The starting design is an antibody Fv modelled against a largely helical face of a 14-3-3 domain-containing protein from Euteleostomi. Every structure and binding change here is computed, with nothing measured.

Target: MTQPRNSLVQKARLAEQAERYDDMAAAMKSVTELNEALSNEERNLLSVAYKNVVGARRSSWRVISSIEQKTSTDGNEKKIEMVRAYREKIEKELEAVCQDVLNLLDNFLIKNCSDTQHETGPSRLVLVCSKTSLMSMAMAFKPLGQLC

Starting design: VH: QVQLQQSDAELVKPGASVKISCKASGYTFTDDAFHWAKQKPEQGLEWIGYIDPKDGITKYNEKFKGKATLTADKSSSTAYMQLNSLTSEDSAVYFCKRFFPDHWGQGTTLTVSS VL: DIQMTQSPASLSVSVGETVTITCRASENIDDELAWYQQKQGKSPQLLVYAADDLADGVPSRFSGSGSGTQYSLKINSLQSEDFGSYYCQHEFYEPLTFGGGTRLEIK

Structure prediction before any mutation:
């Protein structure tokens, strides 16, 4: 059962105020998947949501990577494995967010642009599934805010 | 005990190519990206690009496209940067680094001399 | 591309003084800014990441601050080992450009 468009947009606004950016991104992903052109506000909500989702994961990744380096010489094999597994979990979450943004761009955002003068290929702003690309994902969010 | 060991200094003629290596130890080679930077004498740092050794994906500063080629060899835990069509403007110290936590190679001095 | 304007280009100060180095981005970089120290003939070393987080092992006399387009590195009670060059770098989107650098010298 799908929510009405206006309810999804309002959910995204509430999620932003509550600093629940995963909920915000899910709501704006659902709005985008309705396959209608987004307003300027809706594009901004989408961009803010995914920026914050990525930012939180990047922060967590830095924390876990630092812990991993400190524990690599402890000899506690079980802790070392647990820390590495947790870092990899965060990396998989970031890869999934990257894929969400790419799918939204490729399947919805670019083709619903009403400006016929933008025949240049979409800027597949650099959602490369790697640690460095995940730290540089802000480029993807500029086209979202500027798209049509 | 993470170490990034770069290849020795190079003295080369204009028009040649050089391949600078960066061997990683003390962590799993495919767990982090390798960035490369250029520093000319008494000048600042320039970001060249990165490679993710897990899948070979690269990104380049547009200024260095065609000049630099980044590769990685998982079997030797070594990242490489090839510089082509060398001129005196390519004379610099070149660094590799992992993205995070912070570890830098010691630098490789390249001198391009007629 | 995001340009990073770093100032001052050089600074001559005495041990014990407090210094501030600034870095201005041509557009918002959302706190994705790092500060590096480079001593003569050595590789750079990370001091601060994410605008205000100290890297492991960095003395607390170093601090980063700022937001949006304006960022600063502050060194309280300068020590003799703090002399060298300082660079900011944004990590927002490619290219990950550096500032022009600040040479910190003993007066």
């Amino acid at each position: 059962m799908t929510q009405p468009r206006n309810s999804l947009v309002q959910k995204a606004r509430l999620a932003e105020q509550a600093e629940r950016y995963d909920d915000m991104a899910a709501a704006m992903k659902s709005v985008t998947e309705l396959n209608e052109a987004l307003s300027n506000e809706e594009r901004n909500l989408l961009s803010v949501a995914y920026k914050n989702v990525v930012g939180a994961r990047r922060s967590s990744w830095r924390v876990i990577s630092s812990i991993e380096q400190k524990t690599s010489t402890d000899g506690n094999e079980k802790k070392i494995e647990m820390v590495r597994a947790y870092r990899e979990k965060i990396e998989k979450e970031l890869e999934a967010v990257c894929q969400d943004v790419l799918n939204l761009l490729d399947n919805f955002l670019i083709k619903n642009c009403s400006d016929t003068q933008h025949e240049t290929g979409p800027s597949r702003l650099v959602l490369v599934c790697s640690k460095t690309s995940l730290m540089s994902m802000a480029m993807a969010f500029k086209p979202l805010g500027q798209l049509c | 005990q993470v170490q990034l060991q770069q290849s020795d200094a190079e003295l080369v003629k204009p028009g040649a190519s050089v391949k600078i290596s960066c061997k990683a130890s003390g962590y799993t080679f495919t767990d982090d990206a390798f960035h490369w930077a250029k520093q000319k004498p008494e000048q600042g740092l320039e970001w060249i690009g990165y490679i993710d050794p897990k899948d070979g994906i690269t990104k380049y500063n547009e200024k260095f496209k065609g000049k630099a080629t980044l590769t990685a060899d998982k079997s030797s835990s070594t990242a490489y940067m090839q510089l082509n069509s060398l001129t005196s403007e390519d004379s610099a110290v070149y660094f590799c680094k992992r993205f995070f936590p912070d570890h830098w190679g010691q630098g490789t001095t390249l001198t391009v001399s007629s | 591309d995001i340009q990073m304007t770093q100032s001052p280009a050089s600074l001559s100060v005495s041990v014990g003084e407090t210094v501030t180095i600034t870095c201005r981005a041509s557009e918002n970089i959302d706190d994705e800014l790092a500060w590096y120290q480079q001593k003569q003939g050595k590789s750079p070393q990370l001091l601060v990441y994410a605008a205000d987080d100290l890297a492991d092992g960095v003395p607390s006399r170093f601090s980063g601050s700022g937001s949006g387009t304006q960022y600063s590195l502050k060194i309280n009670s300068l020590q003799s080992e703090d002399f060298g060059s300082y660079y900011c770098q944004h990590e927002f989107y490619e290219p990950l450009t550096f500032g022009g650098g600040t040479r910190l010298e003993i007066k």

Numbering runs sequentially along each chain, and residues marked heavy or light are the binder's. In CDR-H3, heavy Phe99 and Phe100 rest against target Trp61. Around them, acidic side chains meet basic ones: light Glu32 pairs with target Arg58 and Arg62, light Asp56 with target Lys70, and heavy Asp31 with target Arg84 and Arg87. Each mutant is built on, and compared with, the best design so far, the working design.

Light Glu32 has those salt bridges, while light Glu94 hydrogen-bonds to target Ser136 and lies against target Met139. Does light Glu32Trp with light Glu94Tyr strengthen or weaken the complex?

Prediction: It weakens it greatly, and no reliable pose emerges. Removing a negative charge beside the arginines is a plausible cause, but the swaps cannot be judged separately.

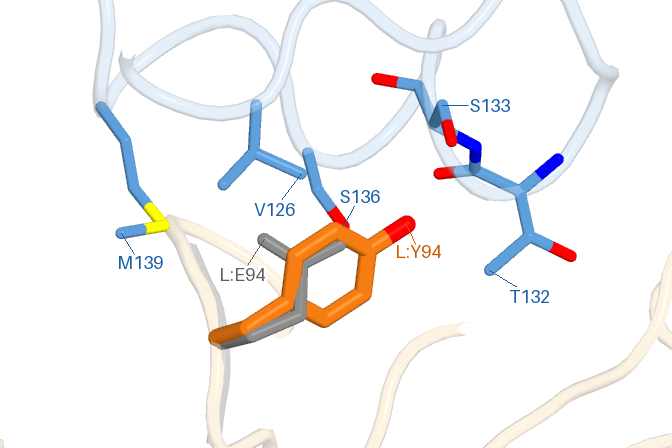
Light Glu94Tyr, overlaid on the earlier pose near target Ser136 and Met139, with the old side chain gray, the new one orange and target residues blue. The close-ups each come from a single predicted structure, whose polar contacts are dashed; the text counts only contacts that most of the models share.

Heavy Phe99 sits against target Trp61 and Met135. What is the expected binding outcome of heavy Phe99Tyr?

Prediction: Probably improved binding, so the swap joins the working design. Tyrosine keeps the packing and adds hydrogen bonds to target Arg58 and Arg62, suggesting that a hydroxyl suits the polar rim of this hydrophobic patch. Elsewhere, heavy Asp52 and Arg98 gain hydrogen bonds to target Thr132 and Gln69 respectively, while light Glu91 loses its backbone bond to target Arg58.

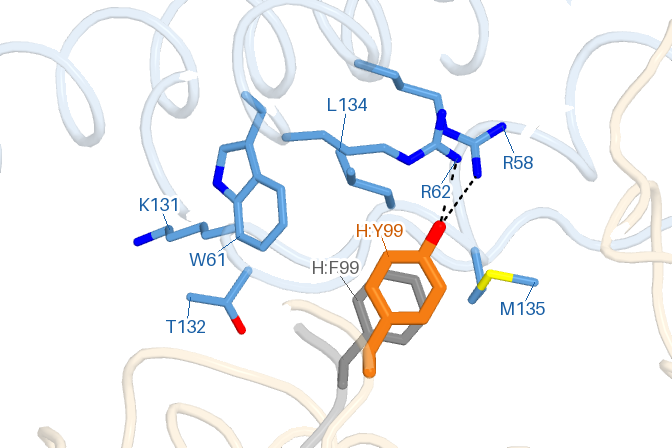
Heavy Phe99Tyr among target Arg58, Trp61, Arg62 and Met135.

Heavy Ala33 grazes target Thr132, and light Phe92 brushes target Ala138 and Met139. Is heavy Ala33Asp with light Phe92Leu worth making?

Prediction: Probably not; binding is expected to fall sharply. The mutant cannot be placed with confidence, and this pair alone does not tell us which swap is responsible.

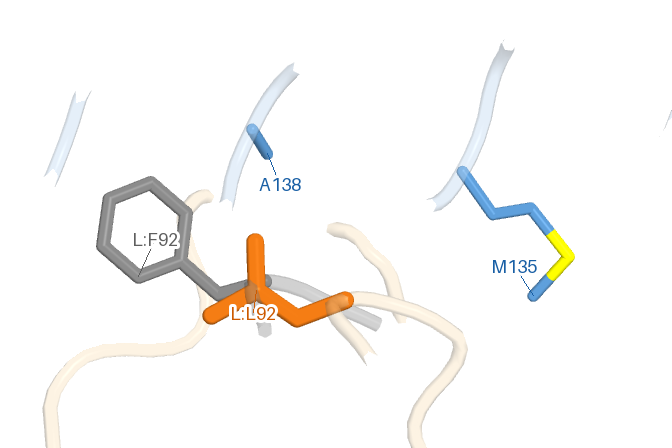
Light Phe92Leu beside target Met135 and Ala138.

Take heavy Ala33Asp alone, at that same faint contact with target Thr132. Does it strengthen or weaken the complex?

Prediction: It weakens it severely, again leaving the pose uncertain. The aspartate is therefore enough to do the damage, perhaps because this spot in CDR-H1 has little room and nothing to offset a buried charge.

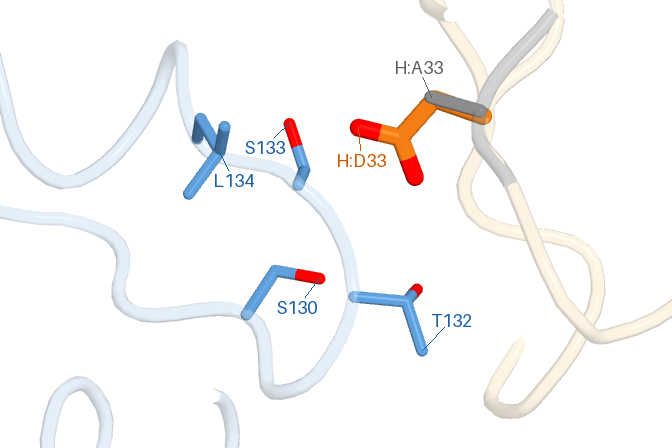
Heavy Ala33Asp, overlaid on the earlier pose near target Ser130 and Thr132.

Heavy Lys54 now only just reaches target Glu91, while light Tyr93 leans on target Met139 and Lys142. What should we expect from heavy Lys54Thr with light Tyr93Gln?

Prediction: Probably unchanged binding, and neither swap is kept. The threonine skims target Lys131 and the glutamine finds no lasting partner, so the old contacts seem to contribute little.

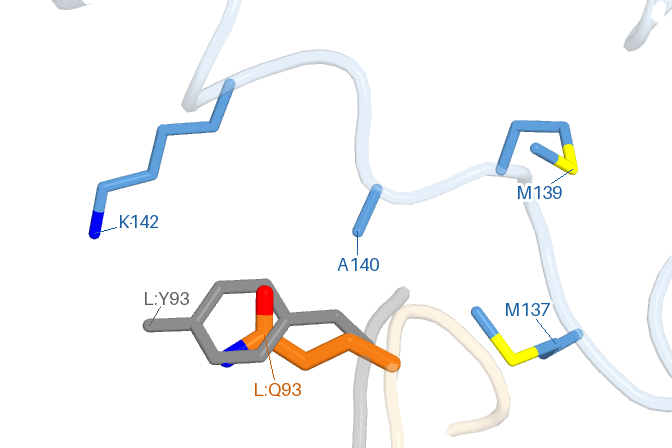
Light Tyr93Gln near target Met139 and Lys142.

In CDR-H3, heavy Arg98 hydrogen-bonds to target Gln69. Would heavy Arg98His be worth it?

Prediction: Probably not; a large loss of binding is computed, with no dependable pose. Histidine is shorter and mostly uncharged, so it may fail to reach the glutamine or to support the loop as arginine does.

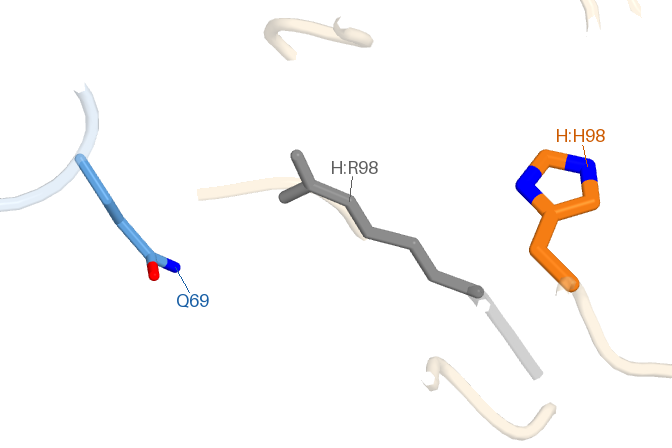
Heavy Arg98His with target Gln69.

Heavy Phe100 presses on target Trp61 and Arg62, and light Asp30 forms a salt bridge with target Lys51. Does heavy Phe100Tyr with light Asp30Thr strengthen or weaken the complex?

Prediction: It weakens it markedly, and the new contacts cannot be read reliably. The added hydroxyl may crowd a snug site, the lost charge may matter, or both.

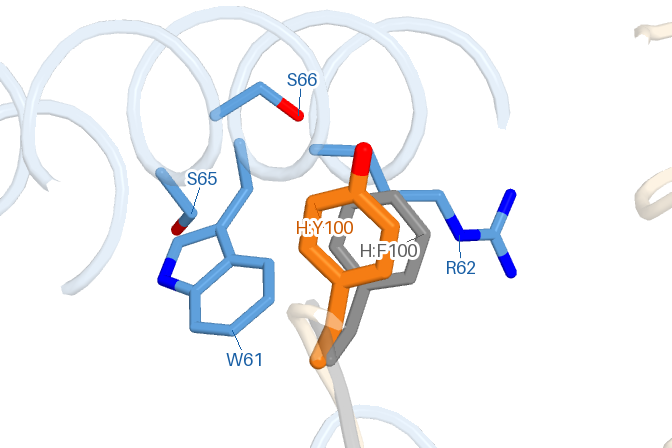
Heavy Phe100Tyr, overlaid on the earlier pose by target Trp61, Arg62 and Ser65.

Return to heavy Arg98 and its hydrogen bond to target Gln69. What is the expected outcome of heavy Arg98Tyr?

Prediction: Probably much diminished binding, without a convincing pose. Histidine and tyrosine can both hydrogen-bond, yet neither substitutes, which suggests that arginine's flexible reach or positive charge is what counts.

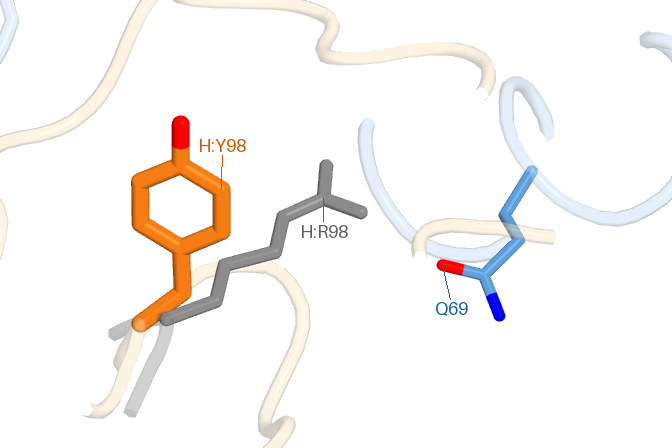
Heavy Arg98Tyr, overlaid on the earlier pose beside target Gln69.

Heavy Ile57 touches target Val128, and light Tyr49, a framework residue, lies against target Arg62. Is heavy Ile57Trp with light Tyr49Asp worthwhile?

Prediction: Probably not; modelled binding drops steeply and no placement is trustworthy. Tryptophan may be too bulky, or aspartate, despite its complementary charge, too short to replace a ring against the arginine.

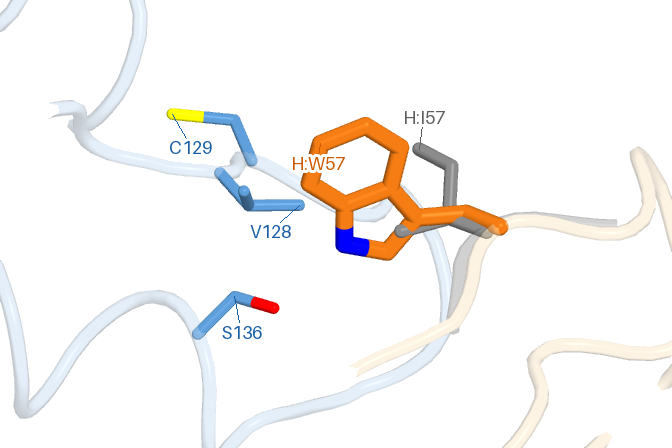
Heavy Ile57Trp, overlaid on the earlier pose near target Val128 and Cys129.

Heavy Lys59, in CDR-H2, also rests on target Val128. Does heavy Lys59Val strengthen or weaken the complex?

Prediction: It does neither, so lysine stays. Valine makes no consistent contact, heavy His35 comes to touch target Met135, and heavy Asp31 loses its packing against target Arg87. These changes may be minor or may cancel.

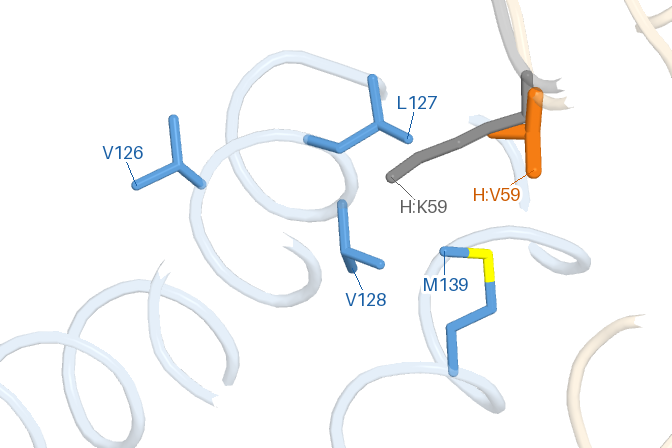
Heavy Lys59Val near target Val126, Leu127 and Val128.

Light Glu27, in CDR-L1, forms a salt bridge with target Lys142. What outcome should light Glu27Gln have?

Prediction: Probably unchanged binding, and the swap is set aside. Glutamine only grazes the lysine, which light Phe92 now lies against. The bridge may be worth little, as is common for charge pairs exposed to water.

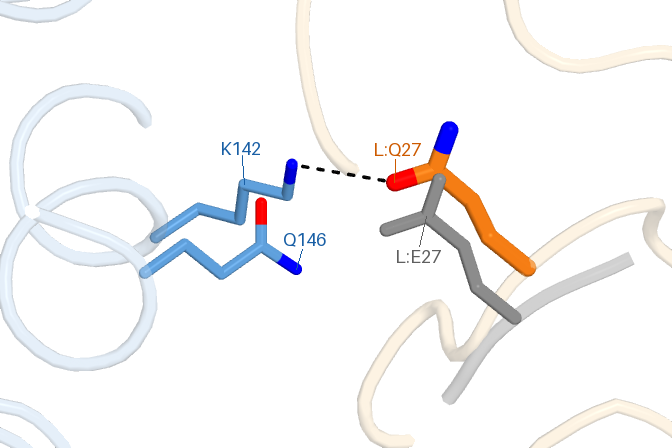
Light Glu27Gln with target Lys142 and Gln146.

Heavy Asp32 makes glancing contact with target Trp61 and Thr132, as heavy Asp55 does with target Ser130. Is heavy Asp32Tyr with heavy Asp55Lys worth it?

Prediction: Probably, yes. A gain in binding is expected, and both swaps enter the working design. The tyrosine settles against target Trp61 and hydrogen-bonds to target Glu68, while the lysine forms a salt bridge with target Glu95. Heavy Pro101 also reaches target Ser66, and light Glu91 regains its backbone bond to target Arg58. Each swap plausibly suits its acidic neighbour better than aspartate would, but neither can be credited alone.

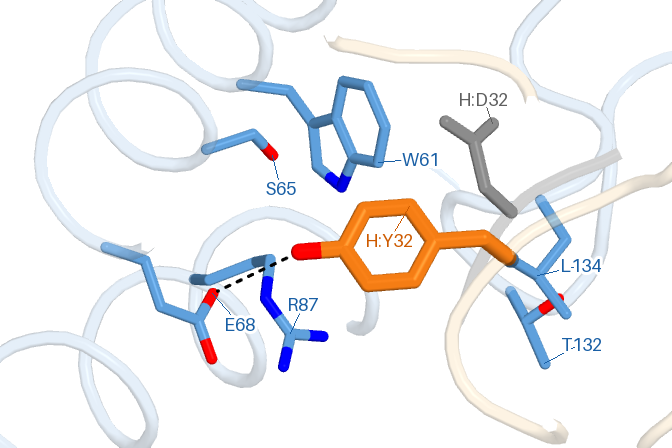
Heavy Asp32Tyr among target Trp61, Ser65, Glu68 and Arg87.

Heavy Pro101 fits against target Ser65, Ser66 and Gln69, whereas light Glu94 now has no stable partner. Does heavy Pro101Gly with light Glu94Pro strengthen or weaken the complex?

Prediction: It weakens it greatly. The pose shifts, glycine loses hold of the helix, and heavy Asp31 loses its bridge to target Arg84 and its packing against target Arg87. New contacts, light Pro94 with target Met139 and heavy Tyr99 with target Ser133, do not compensate. Glycine may loosen CDR-H3, though the new proline could also distort CDR-L3.

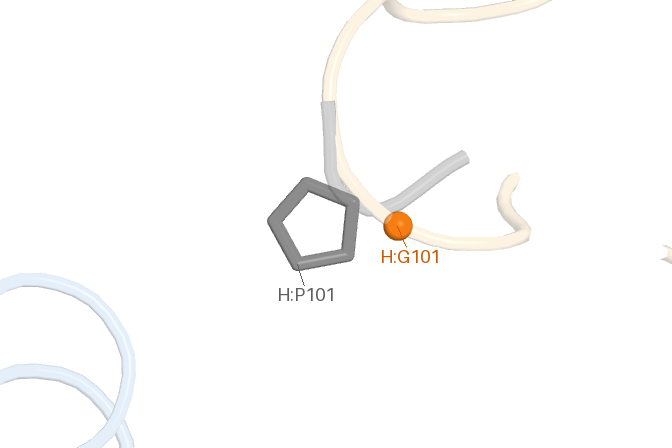
Heavy Pro101Gly, with the old binder overlaid on the new pose.

Light Phe92 currently rests on target Ala138. What is the expected outcome of light Phe92Leu by itself?

Prediction: Probably unchanged binding, so phenylalanine remains. Leucine scarcely reaches the alanine, implying that the ring adds little. This fits heavy Ala33Asp being the trouble in their earlier pairing.

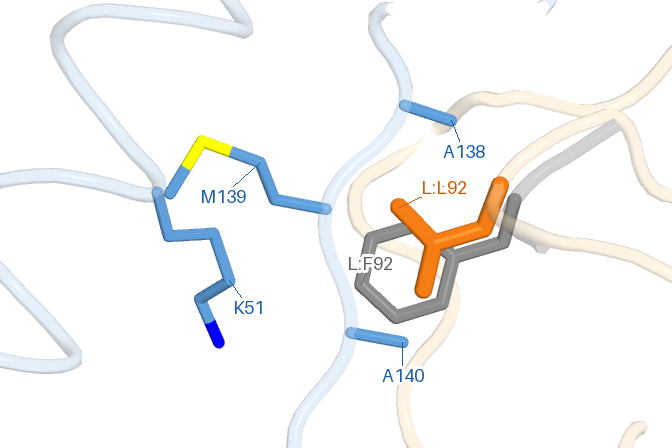
Light Phe92Leu near target Lys51, Ala138 and Met139.

Heavy Thr28, in CDR-H1, now merely brushes target Arg84. Is heavy Thr28Ile worth making?

Prediction: Not for binding; no change is expected, and it is not kept. Isoleucine does pack against the arginine, but that contact apparently offers no net advantage.

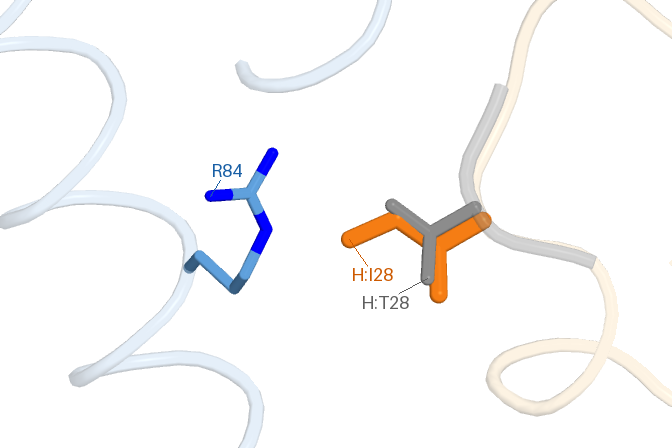
Heavy Thr28Ile beside target Arg84.

The best design overall carries heavy Asp32Tyr, Asp55Lys and Phe99Tyr, with the light chain unchanged. It is predicted to bind far better than the start, with moderate confidence in the modelled interface.

Final design: VH: QVQLQQSDAELVKPGASVKISCKASGYTFTDYAFHWAKQKPEQGLEWIGYIDPKKGITKYNEKFKGKATLTADKSSSTAYMQLNSLTSEDSAVYFCKRYFPDHWGQGTTLTVSS VL: DIQMTQSPASLSVSVGETVTITCRASENIDDELAWYQQKQGKSPQLLVYAADDLADGVPSRFSGSGSGTQYSLKINSLQSEDFGSYYCQHEFYEPLTFGGGTRLEIK

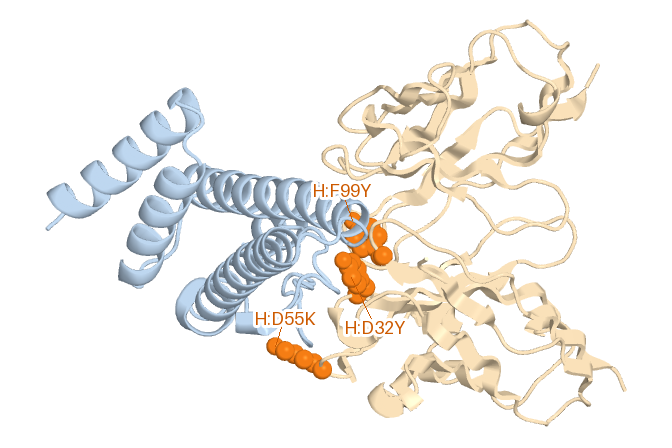
The whole final complex, target pale blue and binder pale orange, with side chains that differ from the start as orange spheres.

So what does this target want? The predictions favor aromatic rings around target Trp61: phenylalanine at heavy 100, and tyrosines at heavy 99 and 32 that also hydrogen-bond to target Arg62 and Glu68 respectively. They favor keeping heavy Arg98, Pro101 and His103 against target Gln69, and light Tyr49 against target Arg62. Charges should match locally, with acids at light 32, light 56 and heavy 31 facing basic residues, and lysine at heavy 55 facing target Glu95. Of these positions, only heavy 98 and 99 are tested singly; the rest lean on paired swaps or modelled contacts.

The predictions argue against aspartate at heavy 33 and histidine or tyrosine at heavy 98. Less certainly, they warn against removing the charge at light 32, the ring at light 49 or the rigidity at heavy 101, or adding a hydroxyl at heavy 100. Heavy 28, 54 and 59 and light 27, 92 and 93 tolerate the swaps tried, with no predicted gain.